# Side-chain replacements in a minibinder for a Ruminococcus plasmid mobilization protein

The most distinctive residue of this site was a tryptophan at the very end of the target, a plasmid mobilization protein from Ruminococcus (possibly just one domain of it). Beside it lay a helical surface rich in isoleucine and bordered by charged residues, which the three-helix binder covered.

Target sequence: MRADYDLKNKKTSITMTDEDYSIIERKARLKGMKISPYMVDCAVHNDDKLTPEIKAKIQTIINEACSIVSQYDRAAAEYIHEEGKKIWSW

Starting binder: VSEKIKTWFEGLKALREMLKTGAILSMEQQIELIDTFEKIRKSGKSKRDQIVEMFEAFRKFAEEAIKNQ

Predicted starting complex, target first:
């Protein structure tokens, strides 16, 4: 495998199975990327977390649900609040 | 009211499962979800109904991400 200049001043070698290579290569191709820059991009940005923007929007919706529910079912509102906190703990 | 609360719980459960399993939404899917939220906000529906639809929307996106993992 040849490095495609996506490695600035650091170089490393990796070994993988043929099956893993095929999967990575296919995913890189679907993104219009060569395999090395694809792997670096994935590793650098490997958080399975949503972007800050979408996280904020989801949290706003949760807070609004809590506010509405608290007006007539305080136990349910507390449940939504506690479950909402657990989402971000993973 | 009770049925809407169940929808909210299912939405939270699906999102938690997505994050727990490491499934992700692509950037394109996140943009689509944001656009869906904005469309719901502009729908003229009650705030309660908007929240129900938003919970259903992110539940569906989360379940799809889990399925496609």
């Amino acid at each position: 495998m040849r490095a495609d200049y996506d490695l600035k001043n650091k170089k490393t070698s990796i070994t993988m199975t043929d099956e893993d290579y095929s999967i990575i290569e296919r995913k890189a191709r679907l993104k219009g990327m060569k395999i090395s820059p694809y792997m670096v991009d994935c590793a650098v940005h490997n958080d399975d977390k949503l972007t800050p923007e979408i996280k904020a929007k989801i949290q706003t919706i949760i807070n609004e649900a809590c506010s509405i529910v608290s007006q007539y079912d305080r136990a349910a509102a507390e449940y939504i609040h506690e479950e909402g906190k657990k989402i971000w703990s993973w | 009211v009770s049925e809407k609360i169940k929808t909210w719980f299912e939405g939270l459960k699906a999102l938690r499962e997505m994050l727990k399993t490491g499934a992700i939404l692509s950037m394109e899917q996140q943009i689509e979800l944001i656009d869906t939220f904005e469309k719901i906000r502009k729908s003229g529906k009650s705030k309660r109904d908007q929240i129900v639809e938003m919970f259903e929307a992110f539940r569906k996106f989360a379940e799809e991400a889990i399925k496609n993992q």

All structures and changes in binding were computed, not measured. Each step was made on the best design so far, which I call the template.

## Step 1: R16L

Binder R16, on helix 1, formed a salt bridge with target E83 and sat near the like charge of target K86. The predicted effect of R16L on affinity was detrimental. No reliable pose emerged, so I could only infer that leucine suited this charged edge less well than a long, polar side chain.

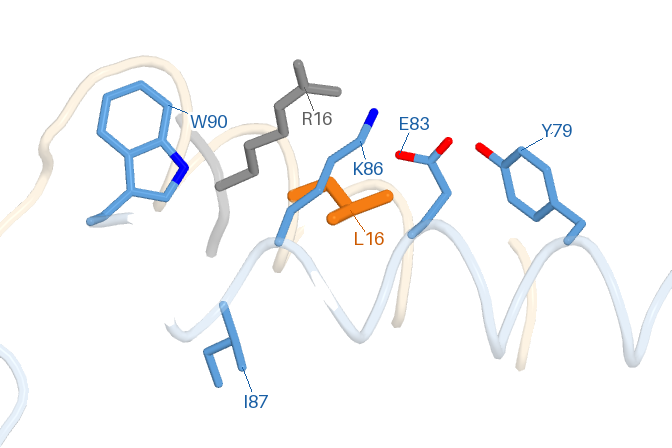
R16L is shown with the old side chain in gray, the new one in orange, and target Y79, E83, K86, I87 and W90 in blue. Here and below, any dashes link polar atoms that lie close in one sampled model; the text counts only contacts that most of the models share.

## Step 2: L15I, R16Y and Q30G

Binder L15 rested on target I58 and I87, R16 paired with target E83, and Q30 on helix 2 touched target L50 and hydrogen-bonded to T51. With L15I, R16Y and Q30G in place, the binder was predicted to underperform the template by a wide margin. Its placement was uncertain. Glycine could not have kept glutamine's side-chain hydrogen bonds, but no single replacement could be blamed.

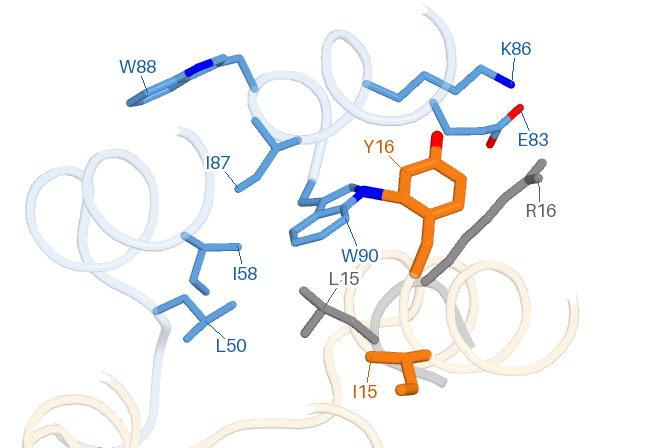
R16Y and L15I are shown with target L50, I58, E83, K86, I87, W88 and W90.

## Step 3: L12F

Binder L12, on helix 1, nestled among target I62, I80 and I87. With L12F, the modelled binder held the target less firmly. There was no trustworthy pose to inspect, though a rigid ring was plausibly too bulky for the space between those isoleucines.

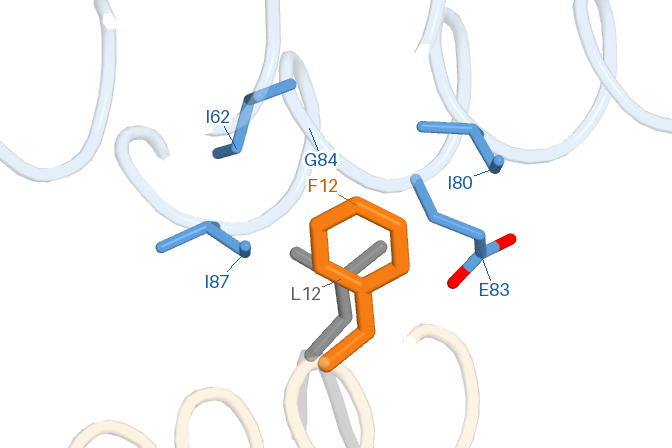
L12F is shown with target I62, I80, E83, G84 and I87.

## Step 4: R16V

This replacement put valine in place of the binder arginine that paired with target E83. Against the template, R16V lost heavily on predicted binding and gave no dependable pose. Valine is short, branched near the backbone and a poor helix former, which may explain why it fared worse than leucine.

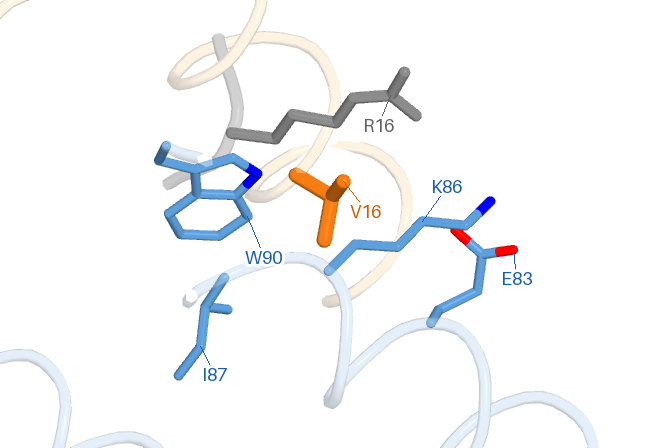
R16V is shown with target E83, K86, I87 and W90.

## Step 5: M27R, E38W and M54V

On binder helix 2, M27 touched target T51 and E38 grazed target K57, while M54 on helix 3 lay against target I61. Predicted engagement of the target by the M27R, E38W and M54V variant waned. Without a credible pose, the contacts offered no explanation, and the starting design remained the template.

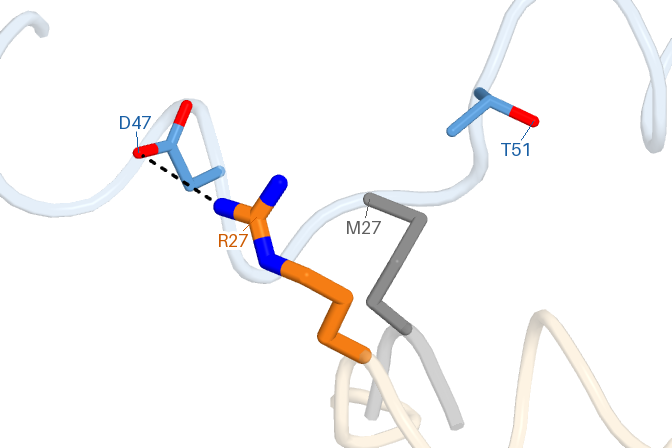
M27R is shown with target D47 and T51.

## Step 6: R48E

Binder R48, on helix 3, leaned against target Y72. The R48E variant was expected to bind more tightly than the template, and it took over that role. The glutamate contacted target I68. Elsewhere, binder L19 reached target L50 and binder R16 lost its salt bridge to target E83, so that bridge appeared dispensable. Removing a positive charge from a basic stretch of the binder may have helped, but the contacts gave no clear cause.

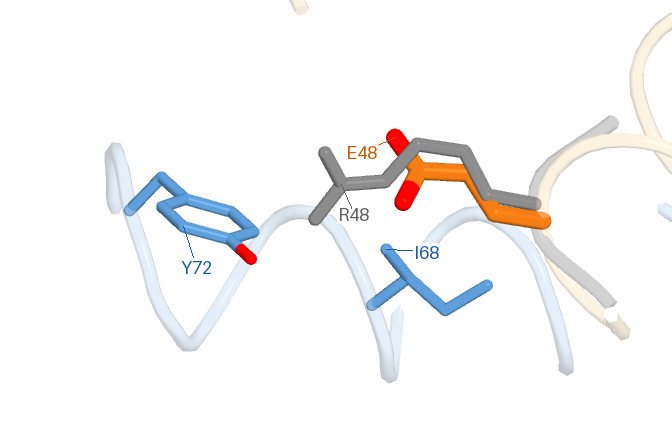
R48E is shown with target I68 and Y72.

## Step 7: A23E

Binder A23, in the loop after helix 1, only brushed target K49. The computed effect of A23E on affinity was detrimental. The glutamate found no lasting partner. Although binder R16 regained its salt bridge and I24 met target K49, binder F37 lost target I58 and F55 lost target A65. That hydrophobic packing was probably worth more than the gains at the edge.

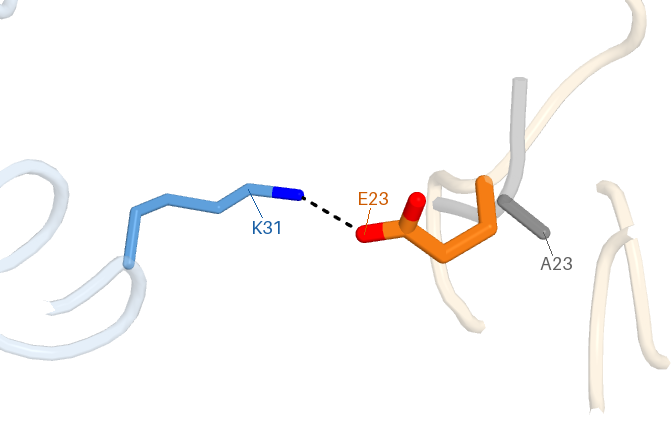
A23E is shown with target K31, the old binder overlaid on the new pose.

## Step 8: Q30F

Binder Q30 touched target L50 and hydrogen-bonded to the backbone of target K49 and T51, as well as to the T51 side chain. With Q30F in place, the binder was predicted to fall far short of the template. No pose could be assigned with confidence. Phenylalanine cannot make those hydrogen bonds, which suggested that they anchored this end of helix 2.

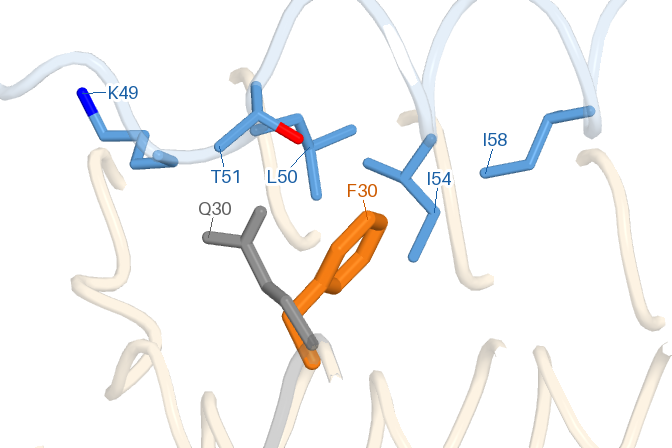
Q30F is shown with target K49, L50, T51, I54 and I58, the variant overlaid on the earlier design's pose.

## Step 9: M54F

Binder M54 lay against target I61. With M54F, the modelled binder held the target about as firmly, so the template kept methionine. The ring also sat on I61. Binder I24 and F58 picked up contacts, while binder M18, Q30 and I34 gave some up, and these changes may have cancelled out.

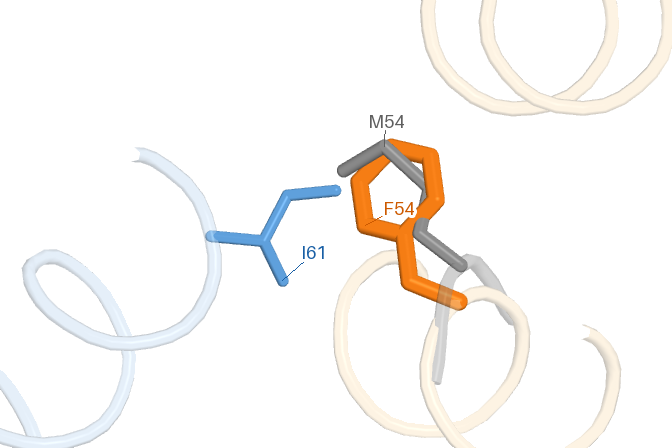
M54F is shown with target I61.

## Step 10: L12R, R16I and L33Y

Binder L12 contacted target I62, I80 and I87, R16 now lay along target K86 and W90, and L33 on helix 2 touched target I54. Against the template, the combination of L12R, R16I and L33Y lost on predicted binding.

The pose shifted. Binder R12 kept only target I80, I16 scarcely reached target E83, and Y33 stayed on target I54. Binder I5, F9 and L15 also lost contacts. A charge among the isoleucines could have unseated helix 1, though this step did not separate the replacements.

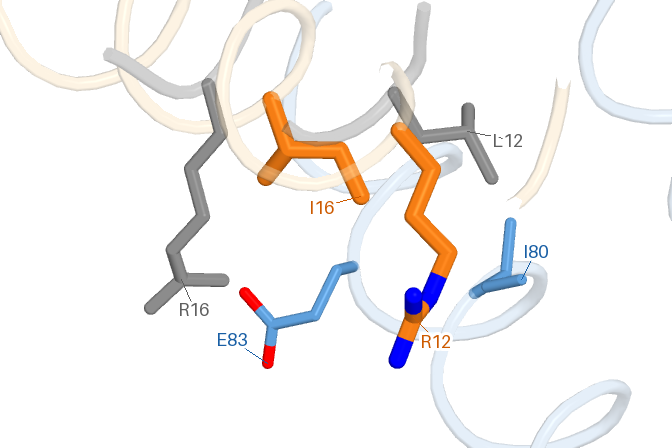
L12R and R16I are shown with target I80 and E83, the old binder overlaid on the new pose.

## Step 11: L25P

Binder L25, in the loop before helix 2, made only glancing contact with target K49 and L50. Predicted engagement of the target by the L25P variant intensified greatly, making it the new template.

The proline settled on target L50. Binder W8, F9 and I24 gained target I68, A76 and K49, respectively, while binder L12, R16 and L19 lost target I87, K86 and L50. Proline restricts the backbone, so it may have held the loop in a shape that fitted the target.

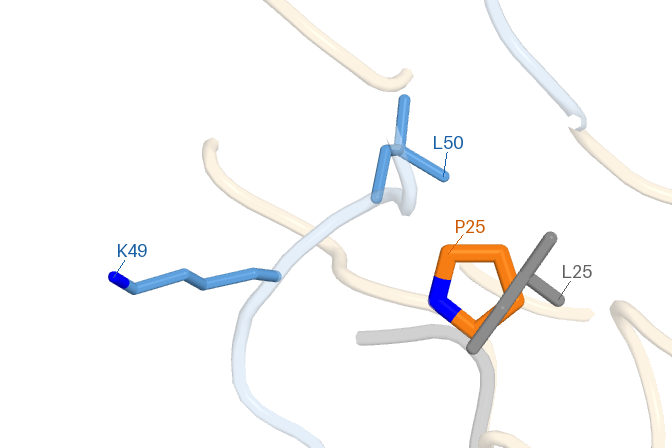
L25P is shown with target K49 and L50.

## Step 12: V1M

Binder V1, at the N-terminus, had no consistent target contact in this template. The V1M variant was expected to bind more tightly and was carried forward. Methionine reached target Y72, probably because its longer, flexible side chain could lie against the ring. Binder R16 also recovered its salt bridge with target E83, while binder L15 lost target I58.

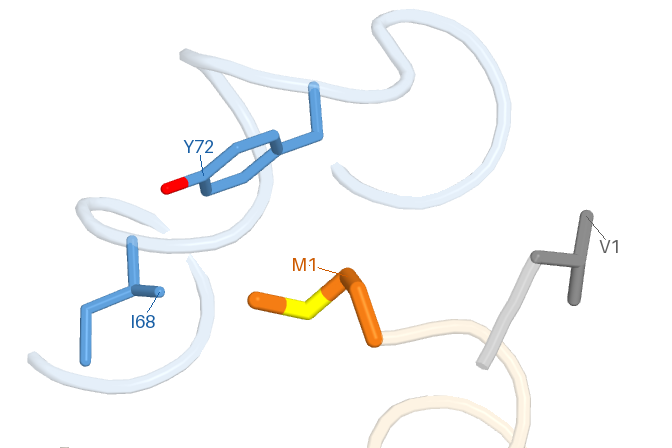
V1M is shown with target I68 and Y72, the old binder overlaid on the new pose.

## Step 13: W8I, L19R and F37L

On binder helix 1, W8 covered target A65, I68 and V69, and L19 touched target I87 and W88. Binder F37, on helix 2, met target K57, I58 and I61. The predicted effect of W8I, L19R and F37L on affinity was beneficial, and all three entered the template.

Binder I8 fitted against target A65 and I80, and binder L37 and F58 both touched target I61. Binder R19 stretched along target L50, I87 and W90 and hydrogen-bonded to the I87 backbone, despite the nearby positive charge of target K55. Arginine's greasy stem and polar tip may have suited this end of the target helix, but the credit belonged to the set.

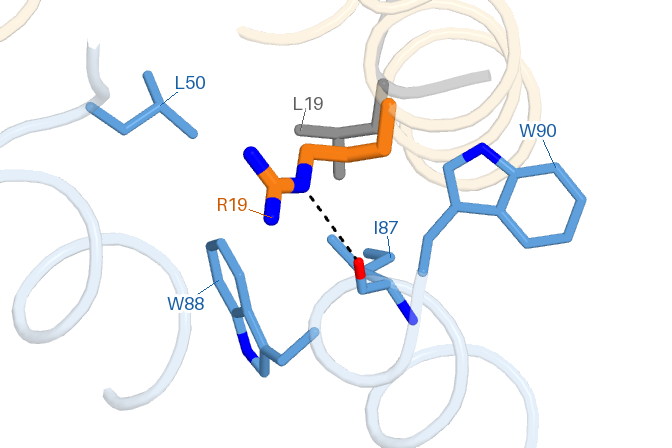
L19R is shown with target L50, I87, W88 and W90.

## Step 14: I24D

Binder loop residue I24 rested on target D48 and K49. With I24D in place, the binder appeared to match the template in predicted binding, and isoleucine stayed. Aspartate touched only target K49, suggesting that this polar edge did not need a hydrophobic partner.

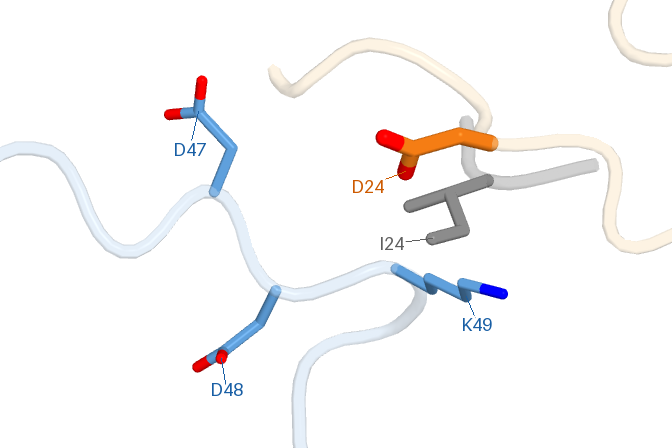
I24D is shown with target D47, D48 and K49.

## Step 15: E48N

By now, binder E48 lay against target Y72 and hydrogen-bonded to it. With E48N, the modelled binder held the target about as firmly, leaving the template unchanged. Asparagine merely skimmed target I68 and Y72, so the hydrogen bond apparently added little.

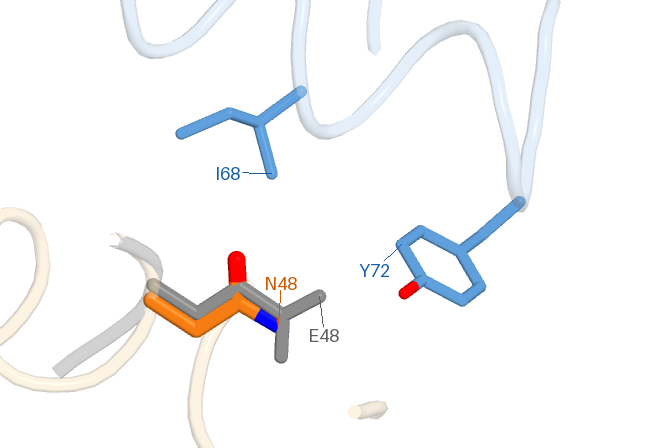
E48N is shown with target I68 and Y72.

## Step 16: K20I, E48V and I51T

Binder K20 on helix 1 touched target W90, while on helix 3, E48 bonded to target Y72 and I51 met target A65. Against the template, the K20I, E48V and I51T variant roughly tied on predicted binding and was not adopted. Binder T51 kept target A65, I20 grazed target W90, and V48 grazed target I68 and Y72. With several side chains tolerated at binder position 48, the gain from R48E probably came from removing arginine.

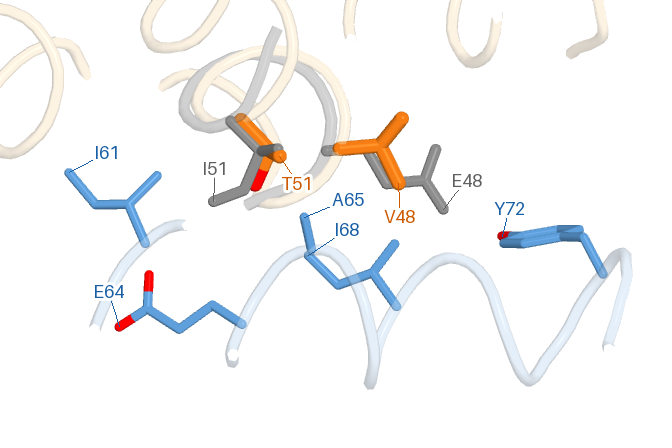
I51T and E48V are shown with target I61, E64, A65, I68 and Y72.

## Step 17: M54Y

Binder M54 still sat on target I61. Predicted engagement of the target by the M54Y variant persisted essentially unchanged, and methionine stayed. Tyrosine kept that contact. Binder I51 gained target E64, binder R41 lost its salt bridge to that residue, and binder I8 lost target A65. As with phenylalanine, there seemed to be room for a ring but no reward for it.

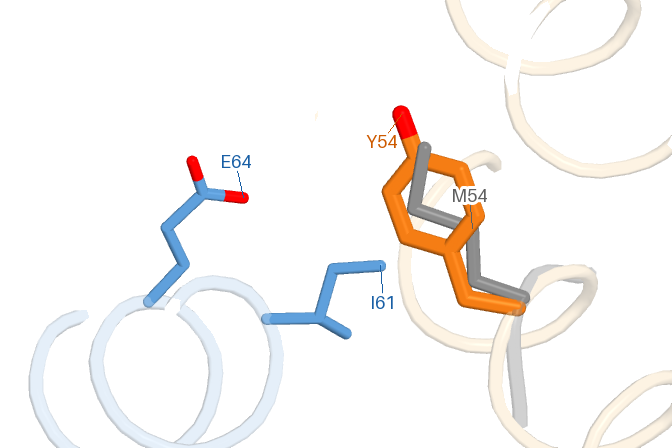
M54Y is shown with target I61 and E64.

## Step 18: Q30F

In this template, binder Q30 hydrogen-bonded to the backbone of target K49 and T51 and touched target L50 and I54. The Q30F variant was expected to bind less tightly than the template. The ring kept both hydrophobic contacts but made no hydrogen bonds, and binder P25 and M27 lost target L50 and T51, respectively. Packing alone seemed unable to replace the polar anchor.

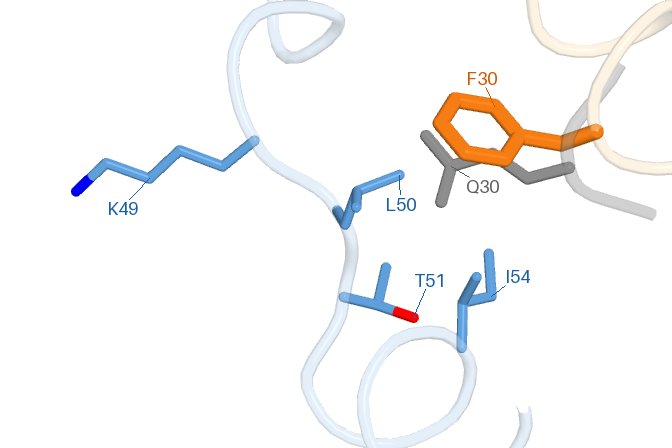
Q30F is shown with target K49, L50, T51 and I54.

## The best design: V1M, W8I, L19R, L25P, F37L and R48E

The template from step 13 was the best overall. It was predicted to bind far better than the start, and its interface was modelled with confidence.

Final binder: MSEKIKTIFEGLKALREMRKTGAIPSMEQQIELIDTLEKIRKSGKSKEDQIVEMFEAFRKFAEEAIKNQ

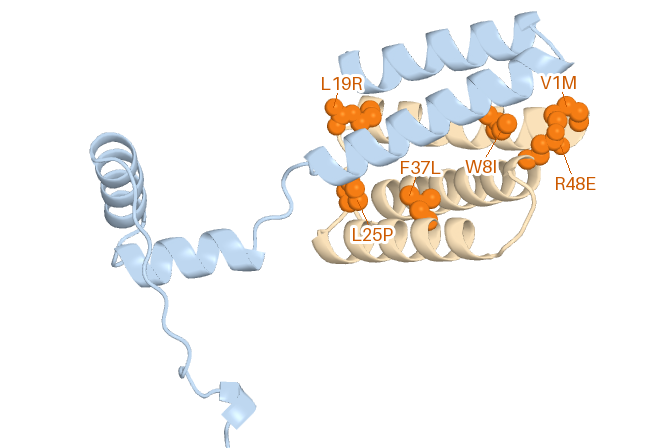
The whole complex is shown with the target in pale blue, the binder in pale orange, and side chains that differ from the start as orange spheres.

## What this target wanted from a binder

The predictions favored a hydrophobic core, with binder I8, F9, L12 and L15 covering target I58, I62, A65, I80 and I87, and binder L33, I34, L37, M54, F55 and F58 lining the target helix from I54 to A65. Around it, they favored glutamine at binder position 30 to bond to the target backbone, proline at 25 against target L50, methionine at 1 to reach target Y72, and arginine at 16 beside target E83. Binder R19, next to target W90, was favored in company with I8 and L37.

Binder positions 20, 24, 51 and 54 tolerated some variety, as did 48 once arginine was gone. The predictions argued against glutamate at binder position 23, a bulky ring or possibly a charge at 12, aliphatic side chains at 16, and giving up the hydrogen bonds at 30.